Antibody Fv variants against a lipoyl-binding domain

The binder covers an acidic patch of strands and loops on a lipoyl-binding domain-containing protein from Pseudomonadota. Aspartates and glutamates share this surface with a short aromatic stretch and a lysine. Nothing here rests on measurement: every structure and every effect on binding is a prediction.

Target sequence: MSEIRIPEDCWDDDSEGAISTWYFDDGDKVESGDVVCEVMNEKVSTEITAPASGLLKIAVPAETPVKKGAVIASVSS

Starting Fv: VH: QVQLQQSGPRLVRPSQTLSLTCAISGDSVSTAGQAWSWIRQSPSRGLEWLGRTQYRREWSNDYAVSVKSRITVNPDTSRNQFTLQLNSVTPEDTALYYCARRKGRSRSGGFAYWGQGTLVTVSS VL: QSALTQPASVSGSPGQSITISCTGTSSDIGSRDYVSWYQQHPDKAPKVLLYDVSRRPSGVSSRFSGSKSGNTASLTISGLQAEDQADYHCSSDVGSNTYVFGGGTKLTVL

Backbone model:
Amino acid sequence: MSEIRIPEDCWDDDSEGAISTWYFDDGDKVESGDVVCEVMNEKVSTEITAPASGLLKIAVPAETPVKKGAVIASVSS
Amino acid sequence: QVQLQQSGPRLVRPSQTLSLTCAISGDSVSTAGQAWSWIRQSPSRGLEWLGRTQYRREWSNDYAVSVKSRITVNPDTSRNQFTLQLNSVTPEDTALYYCARRKGRSRSGGFAYWGQGTLVTVSS
Amino acid sequence: QSALTQPASVSGSPGQSITISCTGTSSDIGSRDYVSWYQQHPDKAPKVLLYDVSRRPSGVSSRFSGSKSGNTASLTISGLQAEDQADYHCSSDVGSNTYVFGGGTKLTVL
Repeated sequence: MSEIRIPEDCWDDDSEGAISTWYFDDGDKVESGDVVCEVMNEKVSTEITAPASGLLKIAVPAETPVKKGAVIASVSS
Repeated sequence: QVQLQQSGPRLVRPSQTLSLTCAISGDSVSTAGQAWSWIRQSPSRGLEWLGRTQYRREWSNDYAVSVKSRITVNPDTSRNQFTLQLNSVTPEDTALYYCARRKGRSRSGGFAYWGQGTLVTVSS
Repeated sequence: QSALTQPASVSGSPGQSITISCTGTSSDIGSRDYVSWYQQHPDKAPKVLLYDVSRRPSGVSSRFSGSKSGNTASLTISGLQAEDQADYHCSSDVGSNTYVFGGGTKLTVL
């Protein structure tokens, strides 16, 4: 239903980052606005929030290289 | 196996500070995303969540509005424990105090781990 | 005053079903997914019975079920047994990393 993406403005350049940790397990219920993971590159760390309430489906595991804008999870009601 | 062991005085005088300690085994107080809570129980108010400490990228605390001006919850990474301080106590703070941890690092699962409880009486 | 309203007591006979209600507002029950129920026997710490409205931890009997409608969460116990006599508490994680509890319900099995 709703995709969770690394924001395009998450860091200043086009470098890759990674999800440093997921705070929810795959299949957990989340509520809109919940912090679901932390993403980081060499310089920046930021928290990613759920855009909607529902069941979390994780697409990209922690410590996997990702680019800004990548879909990392989804939320289905 | 995660276990929570409480310690602290059982009698506190009005206007003093109530201090309790919760020692942790089978986990670390600094586990990223995990939250460590204090909950109390009295006949008049039932169970009442007081506050917590949590490490993610940094330490943060959240406290119930009813006690926010008087409460501090502190982690102690060197002893693998966390503490409750409740200042300026009155007899209405007489309660059975528990430390507790969620099932996991998320909001799912409820409070799965509880200390043994410490009955604290606030009396002259 | 507890944030969530539960009946002070309920009773039932062995083999019957009973339901315990937990009523709040849209902000603490109606819009929340992290509603939990705890069973507490005398002189024991609470034990999580249900979480996320209706999910059971491993080892909890399927006689315990949960639901939510509007601003009321419900715990249903079917096939009442003598050991079900206990206090029952509801709770909700109401966002901003805070929690509220109901006032508790004493279940008597007659």

HC and LC mark the binder's heavy and light chains, each numbered sequentially. Every variant is made from the current lead and compared with it, beginning with the starting Fv.

LC R55F replaces a CDR-L2 arginine that only grazes target G27 and L55. Predicted binding is about the same, and the mutation is not kept. The phenylalanine finds no lasting contact and, although some contacts shift elsewhere, the arginine seems to contribute little in this design.

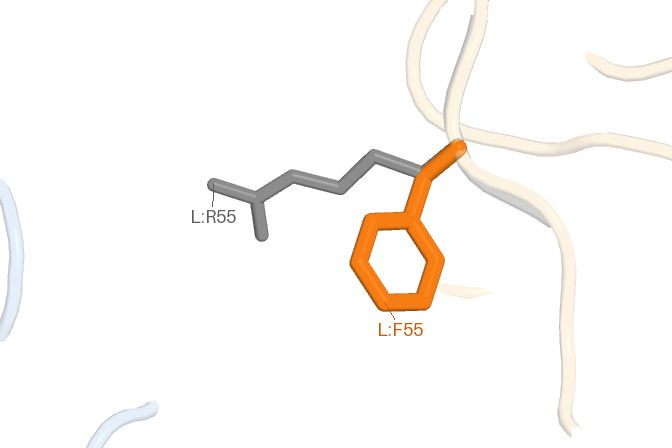
LC R55F, with the old side chain gray and the new one orange; target residues, blue in close-ups, are too distant to appear. Dashes in these pictures mark polar contacts in a single prediction; a bond that most other predictions lack is treated as absent in the text.

HC R56F alters a CDR-H2 arginine lying against target Y23, and HC R102L alters a CDR-H3 arginine with no stable target contact. The pair is predicted to diminish binding and is dropped. The variant cannot be placed reliably on the target. Losing positive charge opposite an acidic surface is a plausible cause, but the two mutations cannot be judged separately.

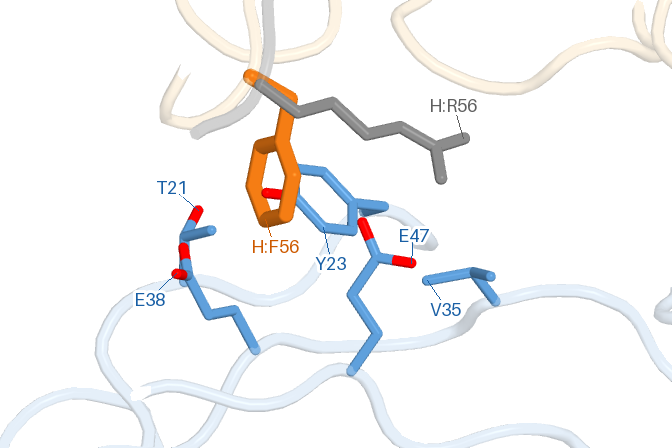
HC R56F, overlaid on the earlier design's pose, with target T21, Y23, V35, E38 and E47.

Another variant combines HC R107Q and HC S108R in CDR-H3 with LC D33S in CDR-L1. HC R107 forms salt bridges with target E31 and D34, and HC S108 brushes target D28. LC D33 rests against target E31 and hydrogen-bonds to it through its own backbone, despite their like charges. Together the mutations are predicted to diminish binding, so the current lead stays. No dependable pose emerges. Glutamine cannot form salt bridges, and an arginine one position along may be poorly placed to take them over.

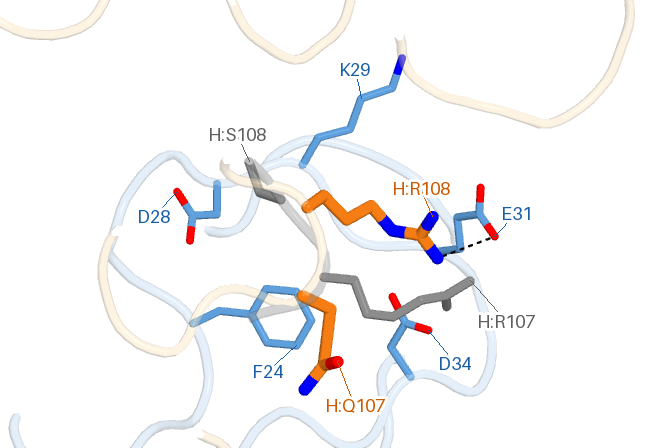
HC S108R and HC R107Q with target F24, D28, K29, E31 and D34.

HC G109S adds a small polar side chain at a CDR-H3 glycine that has no persistent target contact. It is predicted to boost binding greatly, and this variant becomes the current lead. The serine itself only skims target D28, but the interface rearranges. HC A32 and HC R105 settle against target Y23, and HC R105 trades its hydrogen bond to target T21 for one to the backbone of target F24. HC S106 loses a hydrogen bond to target D28, and HC R107 its salt bridge to target E31. Serine is less flexible than glycine, so it may favor a loop shape that fits the aromatic stretch.

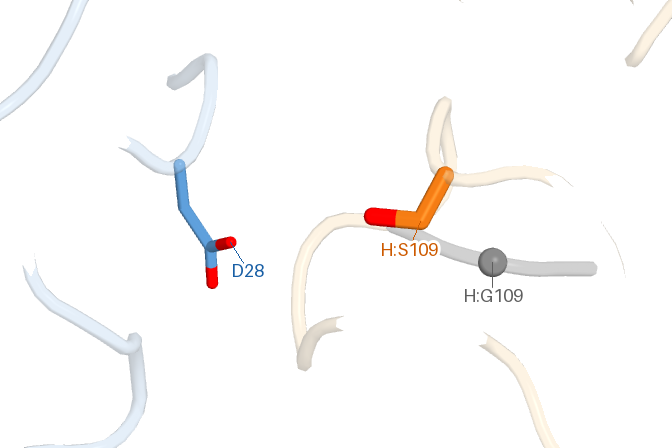
HC G109S with target D28.

HC R56D, HC G104A and LC D52I are tried together. HC R56 leans on target Y23, HC G104 in CDR-H3 lightly touches target D25 and D28, and LC D52 in CDR-L2 sits against target K29. This set is predicted to diminish binding sharply and is discarded. With no trustworthy pose, the reasons are conjecture: the aspartate brings negative charge toward an acidic surface, the alanine may crowd the loop, and the isoleucine removes an acid beside a lysine.

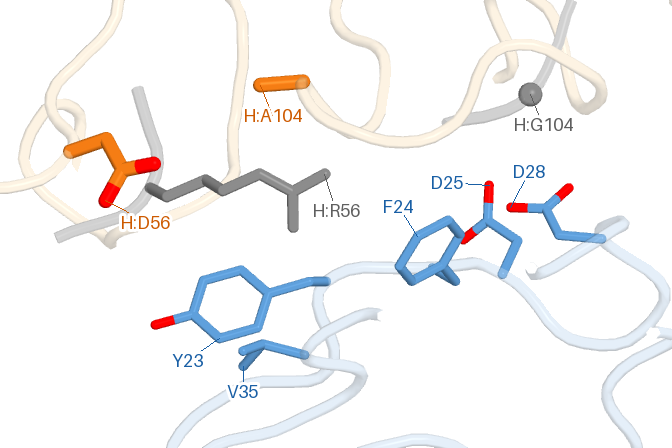
HC R56D and HC G104A with target Y23, F24, D25, D28 and V35.

HC G33M changes a CDR-H1 glycine that just reaches target Y23. It comes with HC R56L and LC D52W, at the residues resting on target Y23 and K29 respectively. Predicted binding is greatly diminished, and the current lead is retained. The complex has no well-defined arrangement. All three replacements are bulky and hydrophobic, which may suit this largely polar site poorly, though none can be singled out.

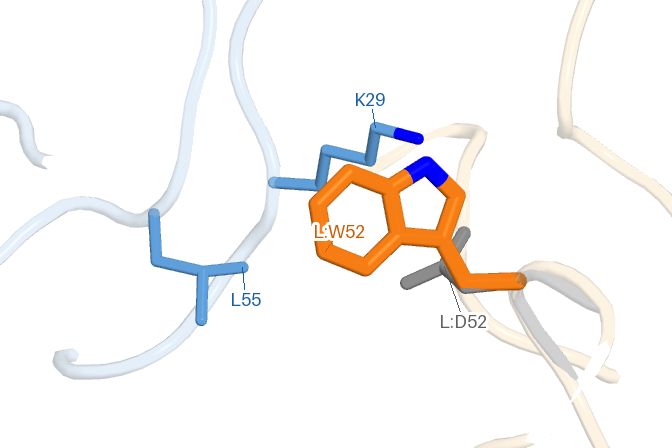
LC D52W, overlaid on the earlier design's pose, with target K29 and L55.

HC A32P replaces the CDR-H1 alanine that contacts target Y23, while LC G95D replaces a CDR-L3 glycine with no regular partner on the target. The pair is predicted to boost binding, and both mutations are carried forward. The proline stays against target Y23, and the aspartate makes no lasting contact. Proline rings often stack well on aromatic rings and also stiffen the backbone, which could explain the gain, but an indirect effect of LC D95 is possible too.

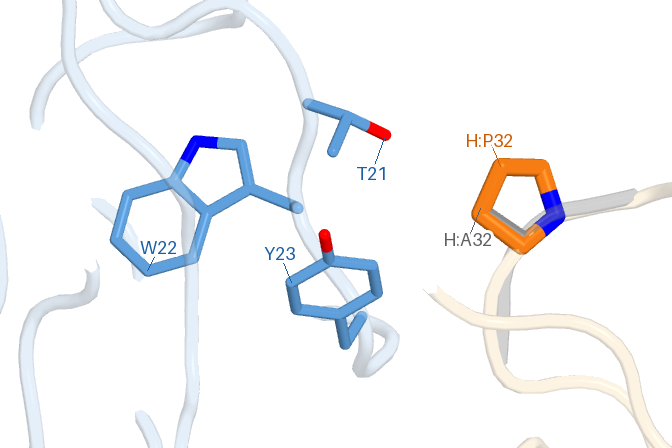
HC A32P with target T21, W22 and Y23.

HC V29I in CDR-H1, HC F111L in CDR-H3 and LC V94T in CDR-L3 all change residues without stable target contacts. The combination is predicted to boost binding and becomes the current lead. The new side chains do not engage the target either. Elsewhere, LC D52 gains a salt bridge to target K29, while LC Y34 no longer lies against target K29 and E31. Altered packing within the Fv may shift the loops, but the contacts do not clearly explain the gain.

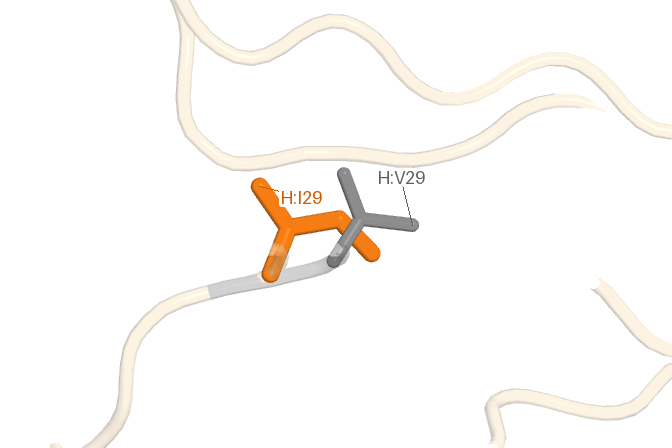
HC V29I, with no target residue near enough to be drawn.

HC I29V restores the starting valine, and LC D93Y puts a tyrosine into CDR-L3. Neither outgoing residue holds a contact with the target. These mutations are predicted to boost binding, and both are kept. Again the contacts change elsewhere: HC R107 now lies along target E31 and forms salt bridges with target E31 and D34. LC D33 and LC D52 lose salt bridges to target K29, and LC R55 comes away from target L55. Removing an acid from the binder may free HC R107 to pair with the target's acids, although neither mutation is tested alone.

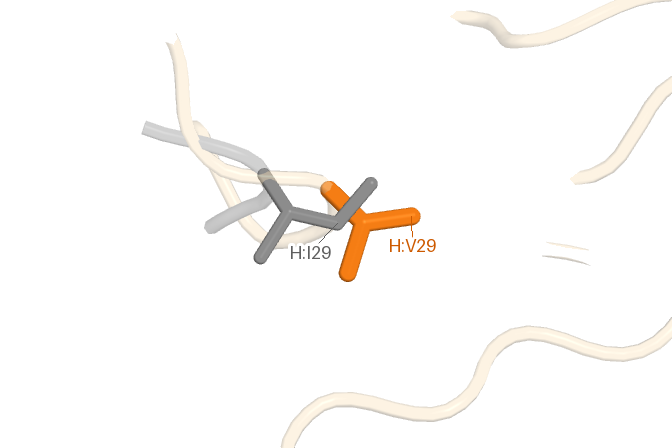
HC I29V, with no target residue within drawing range.

HC S106R is combined with LC D33N and LC D52S. HC S106 in CDR-H3 nestles against target F24 and D28, with hydrogen bonds from its backbone to target D28 and to the backbone of target K29. LC D33 grazes that lysine, and LC D52 rests on it. The variant is predicted to diminish binding severely and is set aside. No reliable pose is found. Arginine may be too large for the serine's snug position, and neutralizing both aspartates may weaken the attraction to target K29.

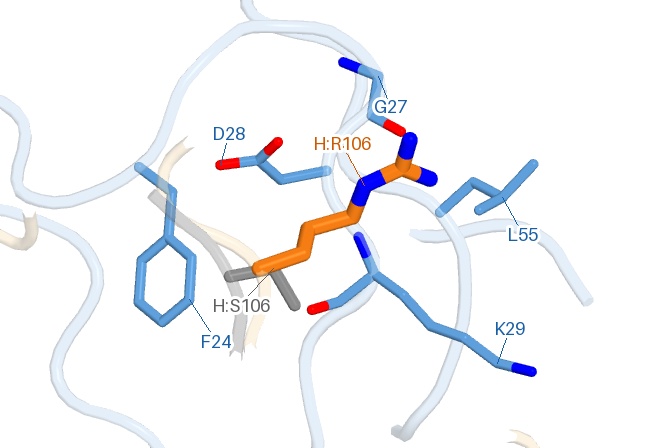
HC S106R, overlaid on the earlier design's pose, with target F24, G27, D28, K29 and L55.

HC G33A and LC D33S change residues in only glancing contact with target Y23 and K29 respectively. The pair is predicted to diminish binding greatly, leaving the current lead in place. The variant's placement is uncertain, and such light contacts do not account for so large a loss. The glycine may permit a backbone shape or close approach that alanine cannot, or the aspartate may help organize CDR-L1.

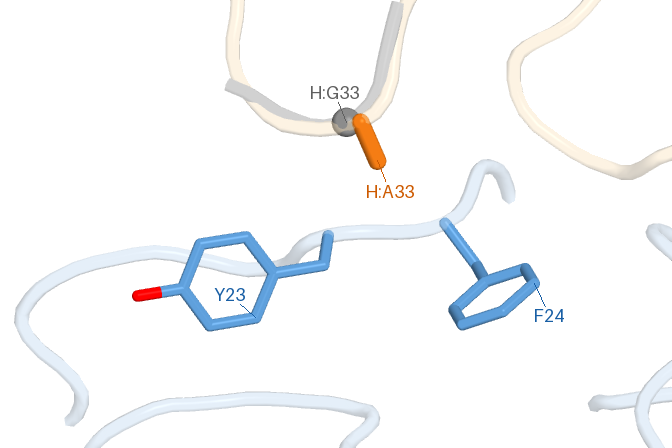
HC G33A, overlaid on the earlier design's pose, with target Y23 and F24.

HC L111F brings back the starting phenylalanine, alongside LC T98I in CDR-L3. Neither old residue touches the target consistently. Binding is predicted to be essentially unchanged, and the variant is not adopted. The new residues also stay clear of the target, while HC R57 gains a hydrogen bond to target S45. Both positions appear to tolerate these exchanges, at least together.

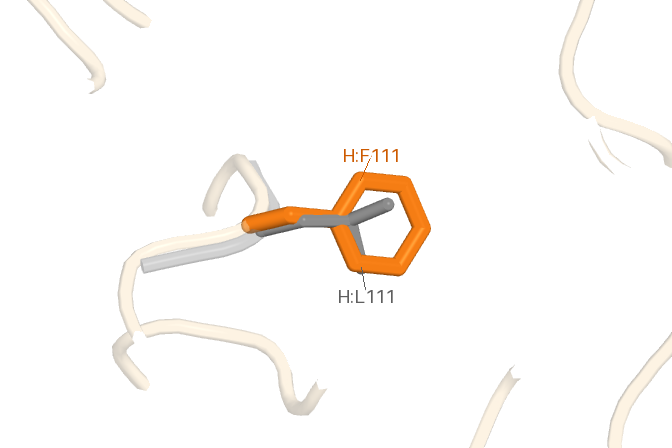
HC L111F, with no target residue close enough to show.

LC R32P and LC D33I alter neighbors in CDR-L1, where the arginine forms a salt bridge with target E31 and the aspartate brushes target K29. Modelled binding is strongly diminished, and neither mutation is kept. No convincing pose results. Proline cannot maintain the salt bridge, and the two substitutions may also distort the loop.

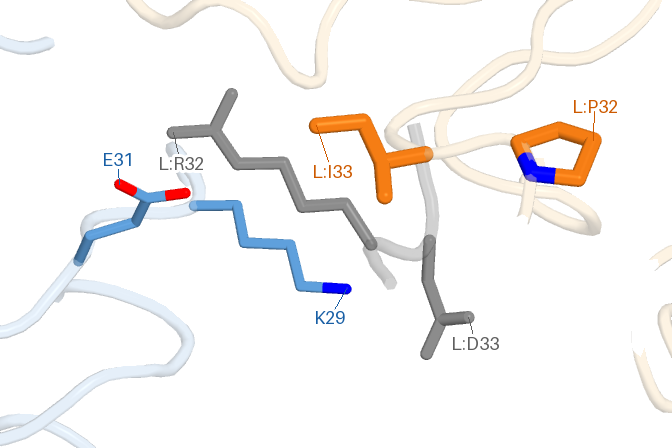
LC R32P and LC D33I, overlaid on the earlier design's pose, with target K29 and E31.

HC Q34E swaps an amide for an acid at a CDR-H1 position with no sustained target contact. It is predicted to diminish binding and is dropped. The glutamate has no such contact either, so direct interactions offer no explanation. Because the two side chains are so alike in shape, longer-range repulsion from the acidic target is a reasonable guess.

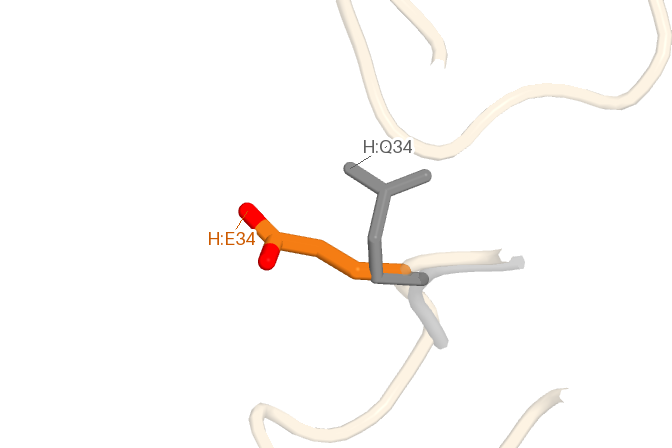
HC Q34E, with no target residue near enough to appear.

LC R32G removes the side chain that pairs with target E31. This mutation alone is predicted to diminish binding greatly, so the current lead stands. The glycine has no stable contact, and packing is also lost between HC R107 and target E31 and between LC Y34 and target K29. The arginine therefore seems to steady this whole side of the interface, although the flexibility of glycine may add to the loss.

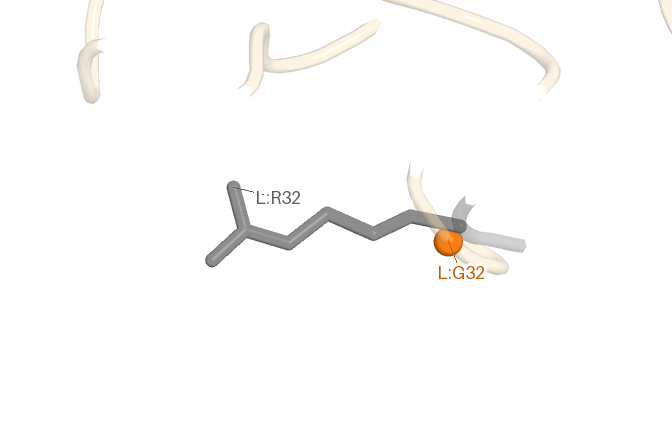
LC R32G, with the old binder overlaid on the new pose and no target residue close enough to draw.

HC R105N, HC R107W and LC R55T replace three arginines. HC R105 runs along target Y23, F24 and D25 and forms a salt bridge with the last of these. It also hydrogen-bonds to the backbone of target W22 and F24 and, through its own backbone, to target D28. HC R107 pairs with target E31 and D34, and LC R55 hydrogen-bonds to the backbone of target G27. The variant is predicted to diminish binding steeply and is not kept. It cannot be positioned with any certainty. The CDR-H3 mutations are the likelier cause, since they remove salt-bridging side chains and LC R55F is tolerated in the starting Fv, but no variant isolates them.

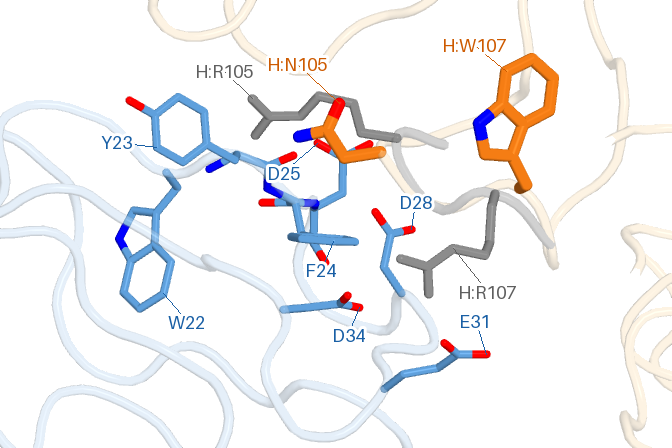
HC R105N and HC R107W, overlaid on the earlier design's pose, with target W22, Y23, F24, D25, D28, E31 and D34.

The best design overall carries HC A32P, HC G109S, HC F111L, LC D93Y, LC V94T and LC G95D. It is predicted to bind far better than the starting Fv, and its interface is modelled with confidence.

Final Fv: VH: QVQLQQSGPRLVRPSQTLSLTCAISGDSVSTPGQAWSWIRQSPSRGLEWLGRTQYRREWSNDYAVSVKSRITVNPDTSRNQFTLQLNSVTPEDTALYYCARRKGRSRSSGLAYWGQGTLVTVSS VL: QSALTQPASVSGSPGQSITISCTGTSSDIGSRDYVSWYQQHPDKAPKVLLYDVSRRPSGVSSRFSGSKSGNTASLTISGLQAEDQADYHCSSYTDSNTYVFGGGTKLTVL

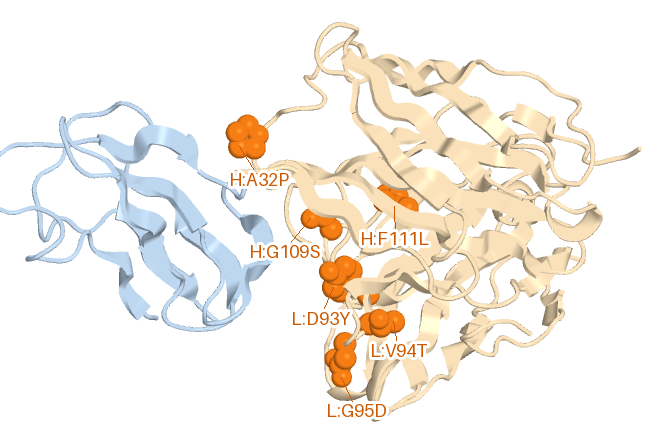
The whole final complex, with the target pale blue, the binder pale orange and the side chains that differ from the start as orange spheres.

The predictions favor a binder that meets this target's acids with arginines: HC R105 at target D25, HC R107 at target E31 and D34, LC R32 at target E31, and HC R57 at target E38 and E47. Of these, only LC R32 is tested alone, and HC R57 is never varied. Target Y23 is best served by side chains that can lie against its ring, here HC P32, HC R56 and HC R105. A small hydrogen-bonding residue at HC S106 fits beside target F24 and D28, while the aromatic LC Y34 and acidic LC D52 flank target K29.

The predictions also favor modest changes around the contacting residues, most clearly serine at HC 109. They argue against removing the salt-bridging arginines or adding an acid at HC 34, although an acid at LC 95 is accepted. Replacing HC G33, HC R56, HC G104, HC S106, LC D33 or LC D52 is also best avoided, with the caution that these positions are only ever changed alongside others.